Nanobody mutations against Enterococcus propanediol dehydratase

Target, propanediol dehydratase from Enterococcus: MELELNVRPVVLIYHDNRSSTEDIQFVLYGMEEEKIPYSLEQKNFSTATEAAYVAANTSSLNVGIGYVNNEVVLHYKNLAPETPYQSIQRVVTCPPLILKNFGGNAARLVKGVPFKSIDPMEVKA

Starting nanobody, numbered sequentially along the chain: QVQLQESGGGLVQAGGSLRLSCAVSGITVSDYNFYWYRQAPGKQRELVAIILTDGSTNYADSAKGRFTISRDNTKNTVYLQMDNLKPEDTAVYYCNAFIGDDSYWGQGTQVTVSS

Folding the sequences together gives this model.
């Protein structure tokens, strides 16, 4: 029996019980636009970095997102746990296009293609 | 205050077994996620196994089916059972936990698997 036969290949997203998934809706749209499937699961972690790290190491696509304490983090399997690819602080007040580019980058990490900018000074409406 | 102390390493022949222990003080094992890493000489440190507070586990592809992470909350200790050991498993093994934004590490225990 193949170890991954019964596992859906998704970017795994962990959020805690205090975080509204509406806050990251544009992150989800970013992945949908890039046509990469995701699974959104409530599981409690003390930090977004730890959530994303565990998600990346659980996901069969090796990409994880954590949303905890108004921070969203993008992580990848086999990175140093304290050194994720990207993070956004203050998600609730973040411009939607920045969140969408962040979600797109999770998908682009799966595809192995260049990231979009999440720097507000570089991103054009 | 927070200390992670690994033990149980040693020299073992290929195909053999070892059980590593991570004795934890300063925190309660059931309140935190724990991780086993290993690092071979000249190589990057790699994650081997994860145990979450809810008891769920995950493993690196190289460890699946051979290694088992577990914990004993009464002894405040995390374990890594390593079966069917291979020379490629030779490394220093580290226990790790996240506490807040910081990672805490033990000093490591050497595992040497001879062919």
């Amino acid at each position: 029996m193949e170890l991954e036969l019964n596992v859906r290949p998704v970017v795994l997203i962990y959020h805690d019980n205090r975080s509204s998934t509406e806050d990251i809706q544009f992150v989800l749209y970013g992945m949908e636009e890039e046509k990469i499937p995701y699974s959104l699961e409530q599981k409690n972690f003390s930090t977004a970095t730890e959530a994303a790290y565990v998600a990346a190491n659980t996901s069969s696509l090796n990409v994880g997102i954590g949303y905890v304490n108004n921070e969203v983090v993008l992580h990848y399997k086999n990175l140093a746990p304290e050194t994720p690819y990207q993070s956004i602080q203050r998600v609730v007040t973040c411009p939607p296009l920045i969140l969408k580019n962040f979600g797109g980058n999770a998908a682009r990490l799966v595809k192995g293609v260049p990231f979009k900018s999440i720097d507000p000074m570089e991103v054009k409406a | 205050q927070v200390q992670l102390q690994e033990s149980g390493g040693g020299l073992v022949q290929a195909g053999g077994s070892l059980r590593l222990s991570c004795a934890v003080s300063g925190i309660t094992v059931s309140d935190y996620n724990f991780y086993w890493y290993r690092q071979a000489p000249g190589k990057q440190r790699e994650l081997v196994a994860i145990i979450l507070t809810d008891g769920s586990t995950n493993y690196a592809d190289s460890a699946k089916g051979r290694f088992t992470i577990s914990r004993d909350n009464t002894k405040n200790t995390v374990y890594l059972q390593m079966d069917n050991l291979k020379p490629e498993d030779t490394a220093v093994y580290y226990c790790n936990a996240f506490i807040g934004d910081d990672s805490y590490w033990g000093q490591g225990t050497q595992v040497t698997v001879s062919s």

All structures and binding effects below were predicted by computation, and none was measured in an experiment.

1. With Y35->P in place in CDR1, the binder was predicted to underperform the parent sequence, at this point the starting nanobody. Y35 had hydrogen-bonded to target E50 and rested against target Y53 and V54, all helical residues. With proline, the binder could not be placed reliably on the target. Proline lacks both the aromatic ring and the hydroxyl, and it may also have strained the backbone. Y35 was kept.

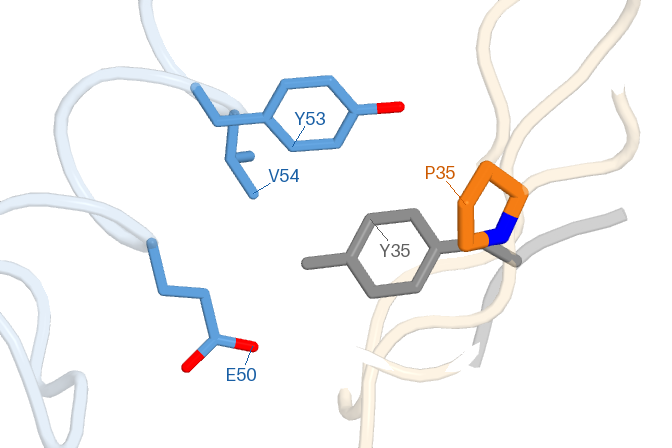
Y35->P beside target E50, Y53 and V54, with the old side chain in gray, the new one in orange and target residues in blue. Here and below, any dashes link polar atoms that lie close in one sampled model; only those that persist from model to model count as bonds in the text.

2. Y32->R in CDR1 counted as an upgrade to predicted binding. Neither tyrosine nor arginine held a steady contact with the target, although nearby binder Y35 gained packing against target E50. Any benefit was presumably indirect, since the contacts at position 32 did not explain it. R32 entered the parent sequence.

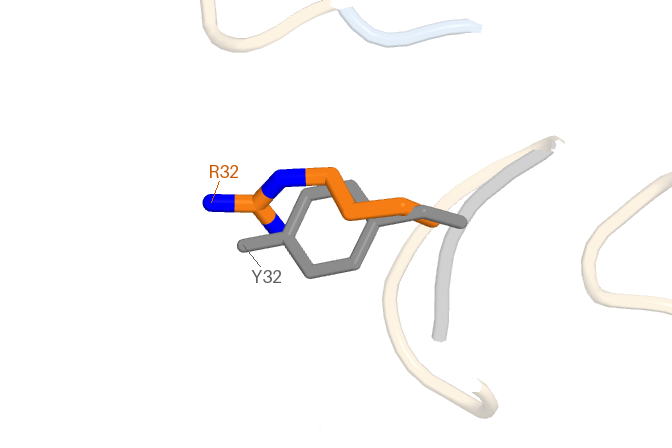
Y32->R, with no target residue near enough to be drawn.

3. The N33->D mutation in CDR1 severely compromised predicted affinity for the target. N33 had hydrogen-bonded to target E50 and packed against it, whereas the mutant had no dependable binding pose. Aspartate is about the size of asparagine, but it replaces a hydrogen-bond donor with a negative charge, which probably repelled the glutamate. N33 stayed.

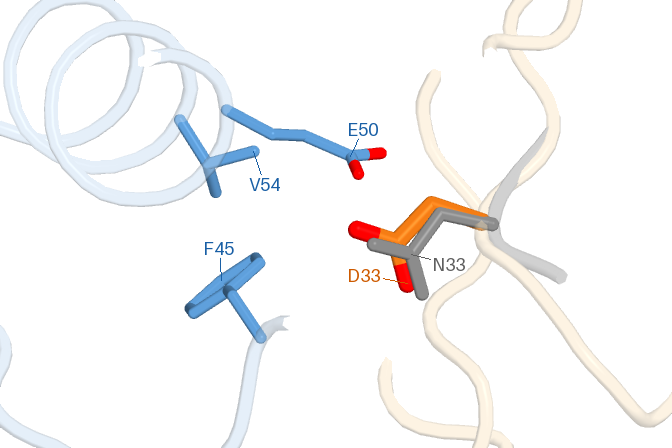
N33->D overlaid on the parent's pose, with target F45, E50 and V54.

4. When Y35->D was introduced, the modelled complex was far weaker than the parent's. In the parent, Y35 hydrogen-bonded to target E50 and lay against target E50, Y53 and V54. No convincing arrangement emerged for the mutant. Aspartate was probably too short to cover this helical surface, and it would have put a negative charge near the glutamate. The mutation was discarded.

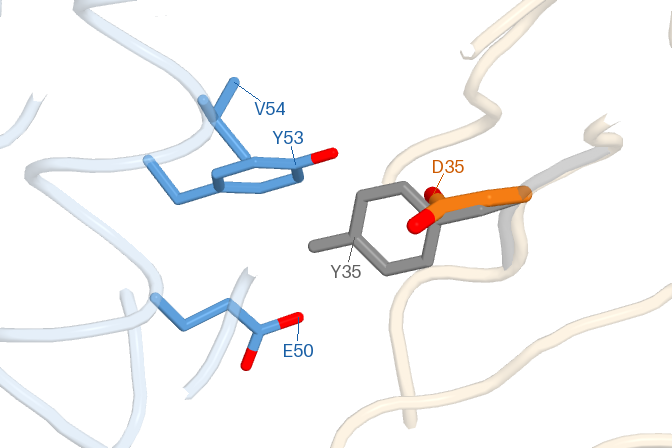
Y35->D overlaid on the parent's pose, with target E50, Y53 and V54.

5. With G100->D in place in CDR3, the binder outperformed the parent sequence in the predictions. G100 had only grazed target T47, and D100 made no lasting contact of its own. The gains appeared in its neighbours: binder F98 now packed against target T49, and binder D101 both hydrogen-bonded to and packed against target T47. Binder Y35 lost its packing on target E50. Replacing a flexible glycine may have steadied the loop in a shape that suited the target. D100 was carried forward.

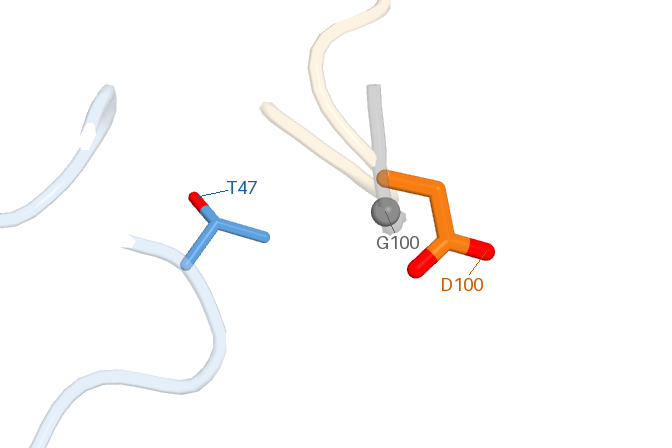
G100->D beside target T47.

6. S103->W in CDR3 amounted to a large downgrade to predicted binding. The serine had hydrogen-bonded to E82 in a target loop, and with tryptophan the binder's placement became uncertain. The bulky indole probably could not reproduce the short-range bond of a small hydroxyl, and it may have crowded the site as well. S103 was retained.

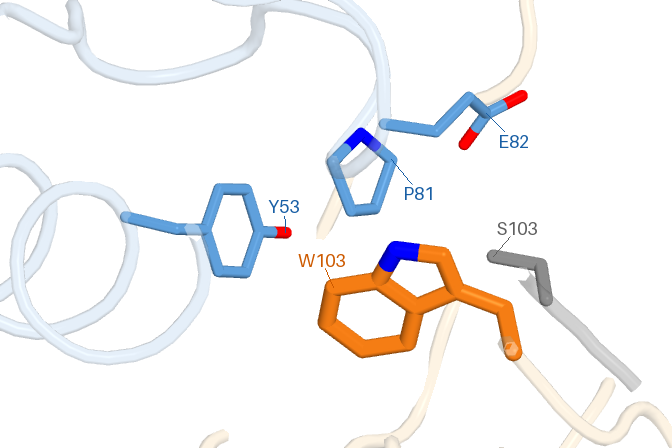
S103->W beside target Y53, P81 and E82.

7. The D101->T mutation in CDR3 sharply reduced computed affinity. D101 had sat against target T47 and hydrogen-bonded to it, while the threonine mutant gave no trustworthy pose. Threonine can also form hydrogen bonds, so the likelier problem was its shorter reach or its branching close to the backbone. The parent kept D101.

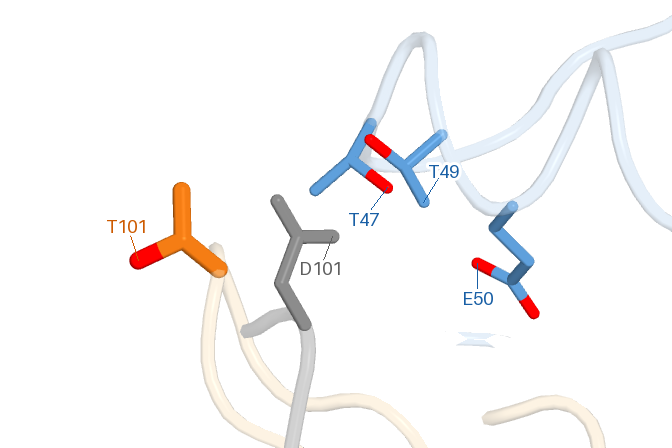
D101->T beside target T47, T49 and E50.

8. When L52->V was introduced in CDR2, the predicted complex was weaker. Leucine had spanned target K43, F45 and V54, but valine reached only F45. Binder N33 picked up packing against target F45, which did not make up the difference. Both side chains are hydrophobic, so the result suggested that leucine's extra length was needed to bridge the target's loop and helix. L52 stayed.

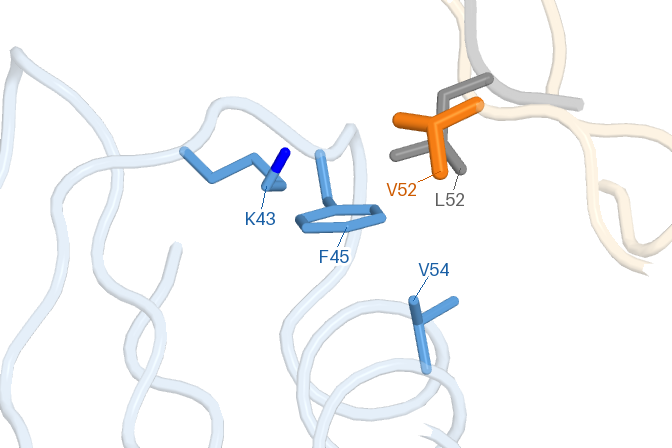
L52->V beside target K43, F45 and V54.

9. With Y35->F in place, the binder was predicted to fall far short of the parent sequence. Phenylalanine kept the ring that had covered target Y53 and V54 and removed only the hydroxyl that bonded to target E50, yet the mutant had no well-defined pose. This pointed to the hydrogen bond as a central part of the tyrosine's contribution. The mutation was dropped.

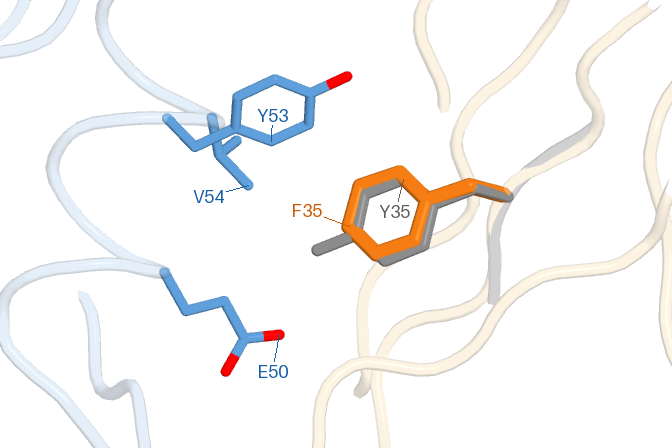
Y35->F beside target E50, Y53 and V54.

10. Y35->K registered as a major downgrade to modelled binding. Lysine could in principle have paired with target E50, the tyrosine's hydrogen-bond partner, but no reliable complex appeared. A flexible, charged chain was probably a poor substitute for a rigid ring that both covered target Y53 and V54 and held a donor in position. Y35 again remained.

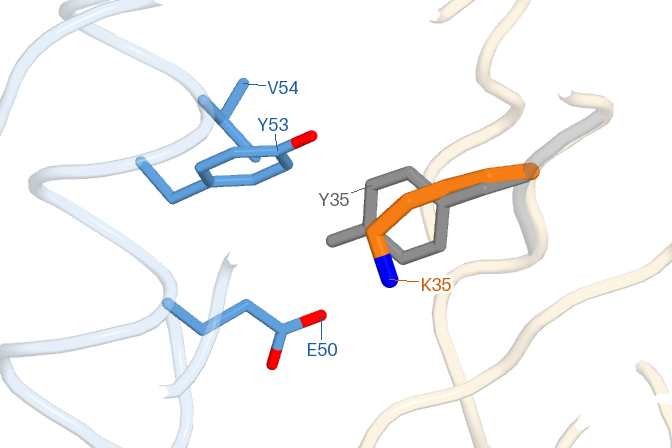
Y35->K overlaid on the parent's pose, with target E50, Y53 and V54.

11. The D102->K mutation in CDR3 boosted predicted affinity for the target. D102 had made no consistent contact, and K102 only brushed target E82. Reversing the charge near that glutamate may have turned a longer-range repulsion into an attraction, although no salt bridge was seen. K102 joined R32 and D100 in the parent sequence.

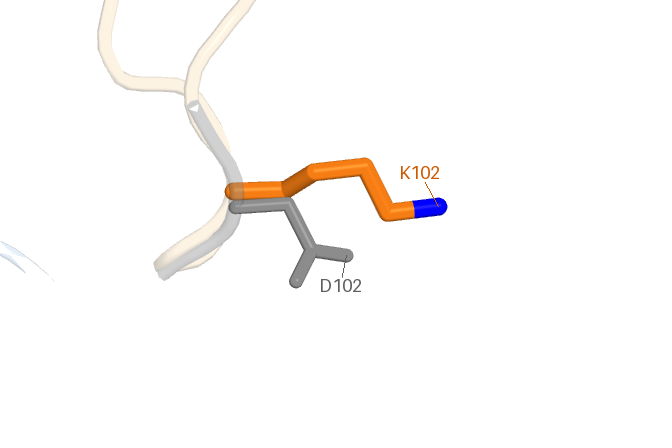
D102->K, with no target residue near enough to be drawn.

12. When R32->Y was introduced, restoring the original CDR1 residue, the modelled complex was about as tight as the parent's. Once more, neither side chain engaged the target steadily. The advantage of arginine in mutant 2 may have faded once CDR3 had changed, but the contacts offered no explanation. The parent retained R32.

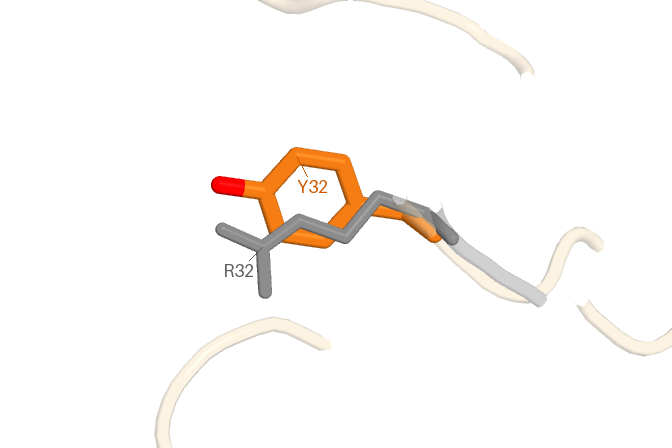
R32->Y, with no target residue close enough to appear.

13. With S103->G in place, the binder greatly underperformed the parent sequence in the predictions. In this parent, S103 hydrogen-bonded to target E82 through both its side chain and its backbone, whereas glycine held no stable contact. Binder F98 also lost its packing on target T49, while binder N33 gained packing on target E50. Since both glycine and tryptophan fared badly here, loss of the hydroxyl seemed a better shared explanation than bulk. S103 was kept.

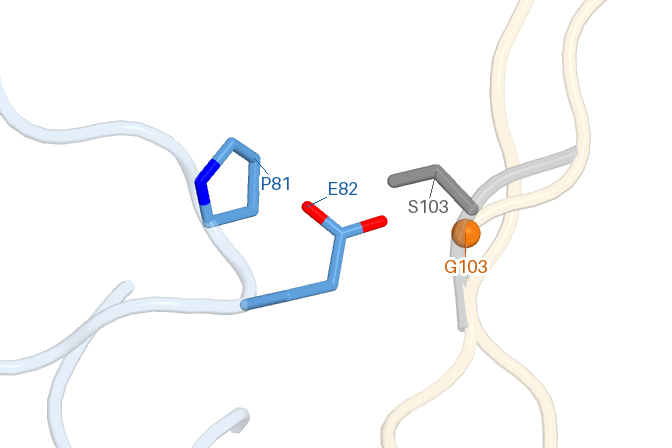
S103->G beside target P81 and E82.

14. F98->Y in CDR3 came out as a steep downgrade to predicted binding. Tyrosine preserved the phenylalanine's packing against target T49, E50, P81 and E82, and added a hydrogen bond to the backbone of target P81. The only loss was the packing of binder D101 on target T49, so the contacts did not account for so large a drop. Burying the hydroxyl may have cost more than the new bond returned. F98 stayed.

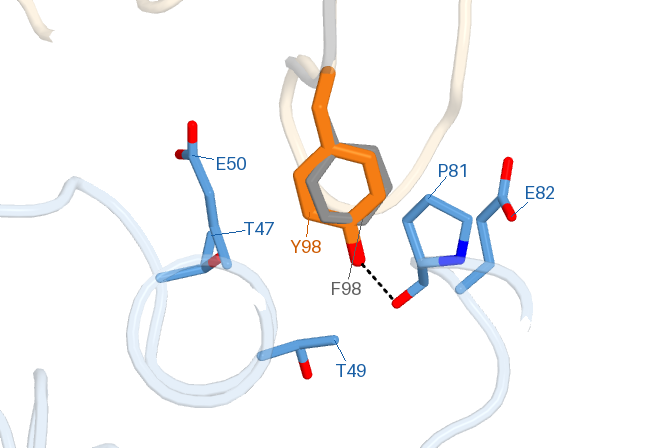
F98->Y beside target T47, T49, E50, P81 and E82.

15. The D54->H mutation in CDR2 heavily compromised computed affinity. Binder D54 had formed a salt bridge with target K43, and the histidine mutant could not be positioned with confidence. Histidine is larger and carries no negative charge, so the loss of that charge pair was the likely cause. D54 was retained.

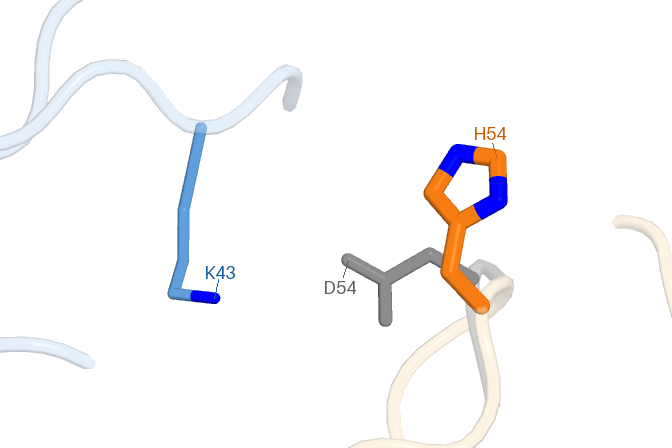
D54->H beside target K43.

16. When D101->N was introduced, the predicted strength of the complex was essentially unchanged. In this parent, D101 hydrogen-bonded to and packed against both target T47 and T49. Asparagine kept the packing and the bond to T47, giving up the bond to T49. Read alongside mutant 7, this suggested that aspartate's shape and reach mattered more than its charge. The parent sequence was left as it was.

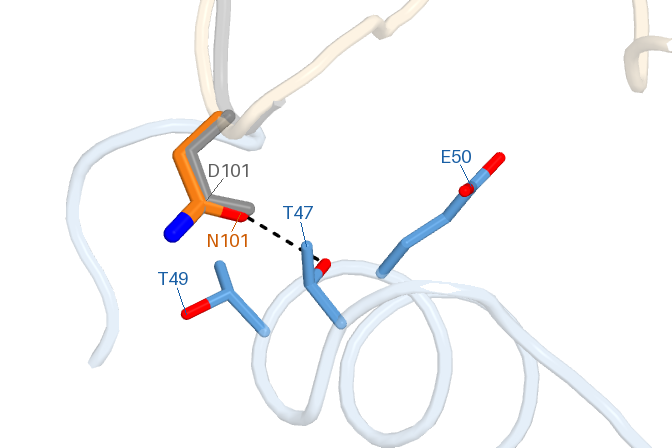
D101->N beside target T47, T49 and E50.

The best design overall was mutant 11, which carried Y32->R, G100->D and D102->K. It was predicted to bind far better than the starting nanobody, and its interface was modelled with confidence.

Final sequence: QVQLQESGGGLVQAGGSLRLSCAVSGITVSDRNFYWYRQAPGKQRELVAIILTDGSTNYADSAKGRFTISRDNTKNTVYLQMDNLKPEDTAVYYCNAFIDDKSYWGQGTQVTVSS

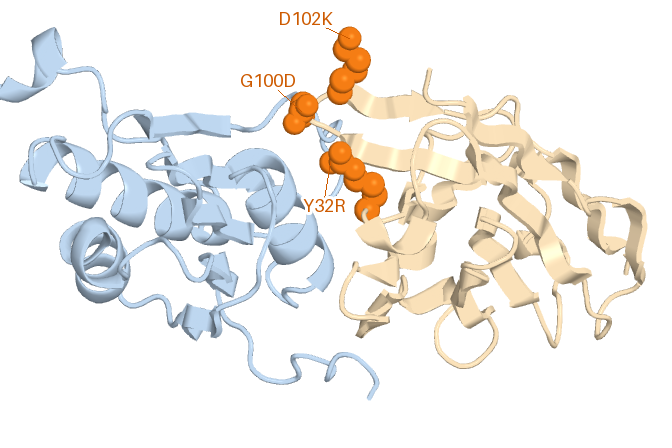
The whole final complex, with the target in pale blue, the binder in pale orange and the side chains changed by Y32->R, G100->D and D102->K as orange spheres.

The predictions favored a binder that met the target's helix with neutral hydrogen-bond donors and close packing. Binder N33 and Y35 both bonded to target E50, and no tested replacement matched tyrosine, whose ring also covered target Y53 and V54. Binder Y37, L47 and N58 extended the interface over target Y53, N57 and T58, but were never mutated.

Toward the target's loops, the predictions favored a hydrophobic side chain of leucine's length at binder position 52 and an acid at 54, opposite target K43. In CDR3 they favored phenylalanine at 98, aspartate or asparagine at 101 for target T47, and serine at 103 for target E82. The improvements came from positions with little direct contact: aspartate in place of glycine at 100, lysine in place of aspartate at 102 and, less certainly, arginine at 32.

The changes to avoid, by these predictions, were placing acids at binder positions 33 or 35, removing the hydroxyls at 35 or 103, shortening 52, giving up the charge at 54, putting threonine at 101 and adding a hydroxyl at 98.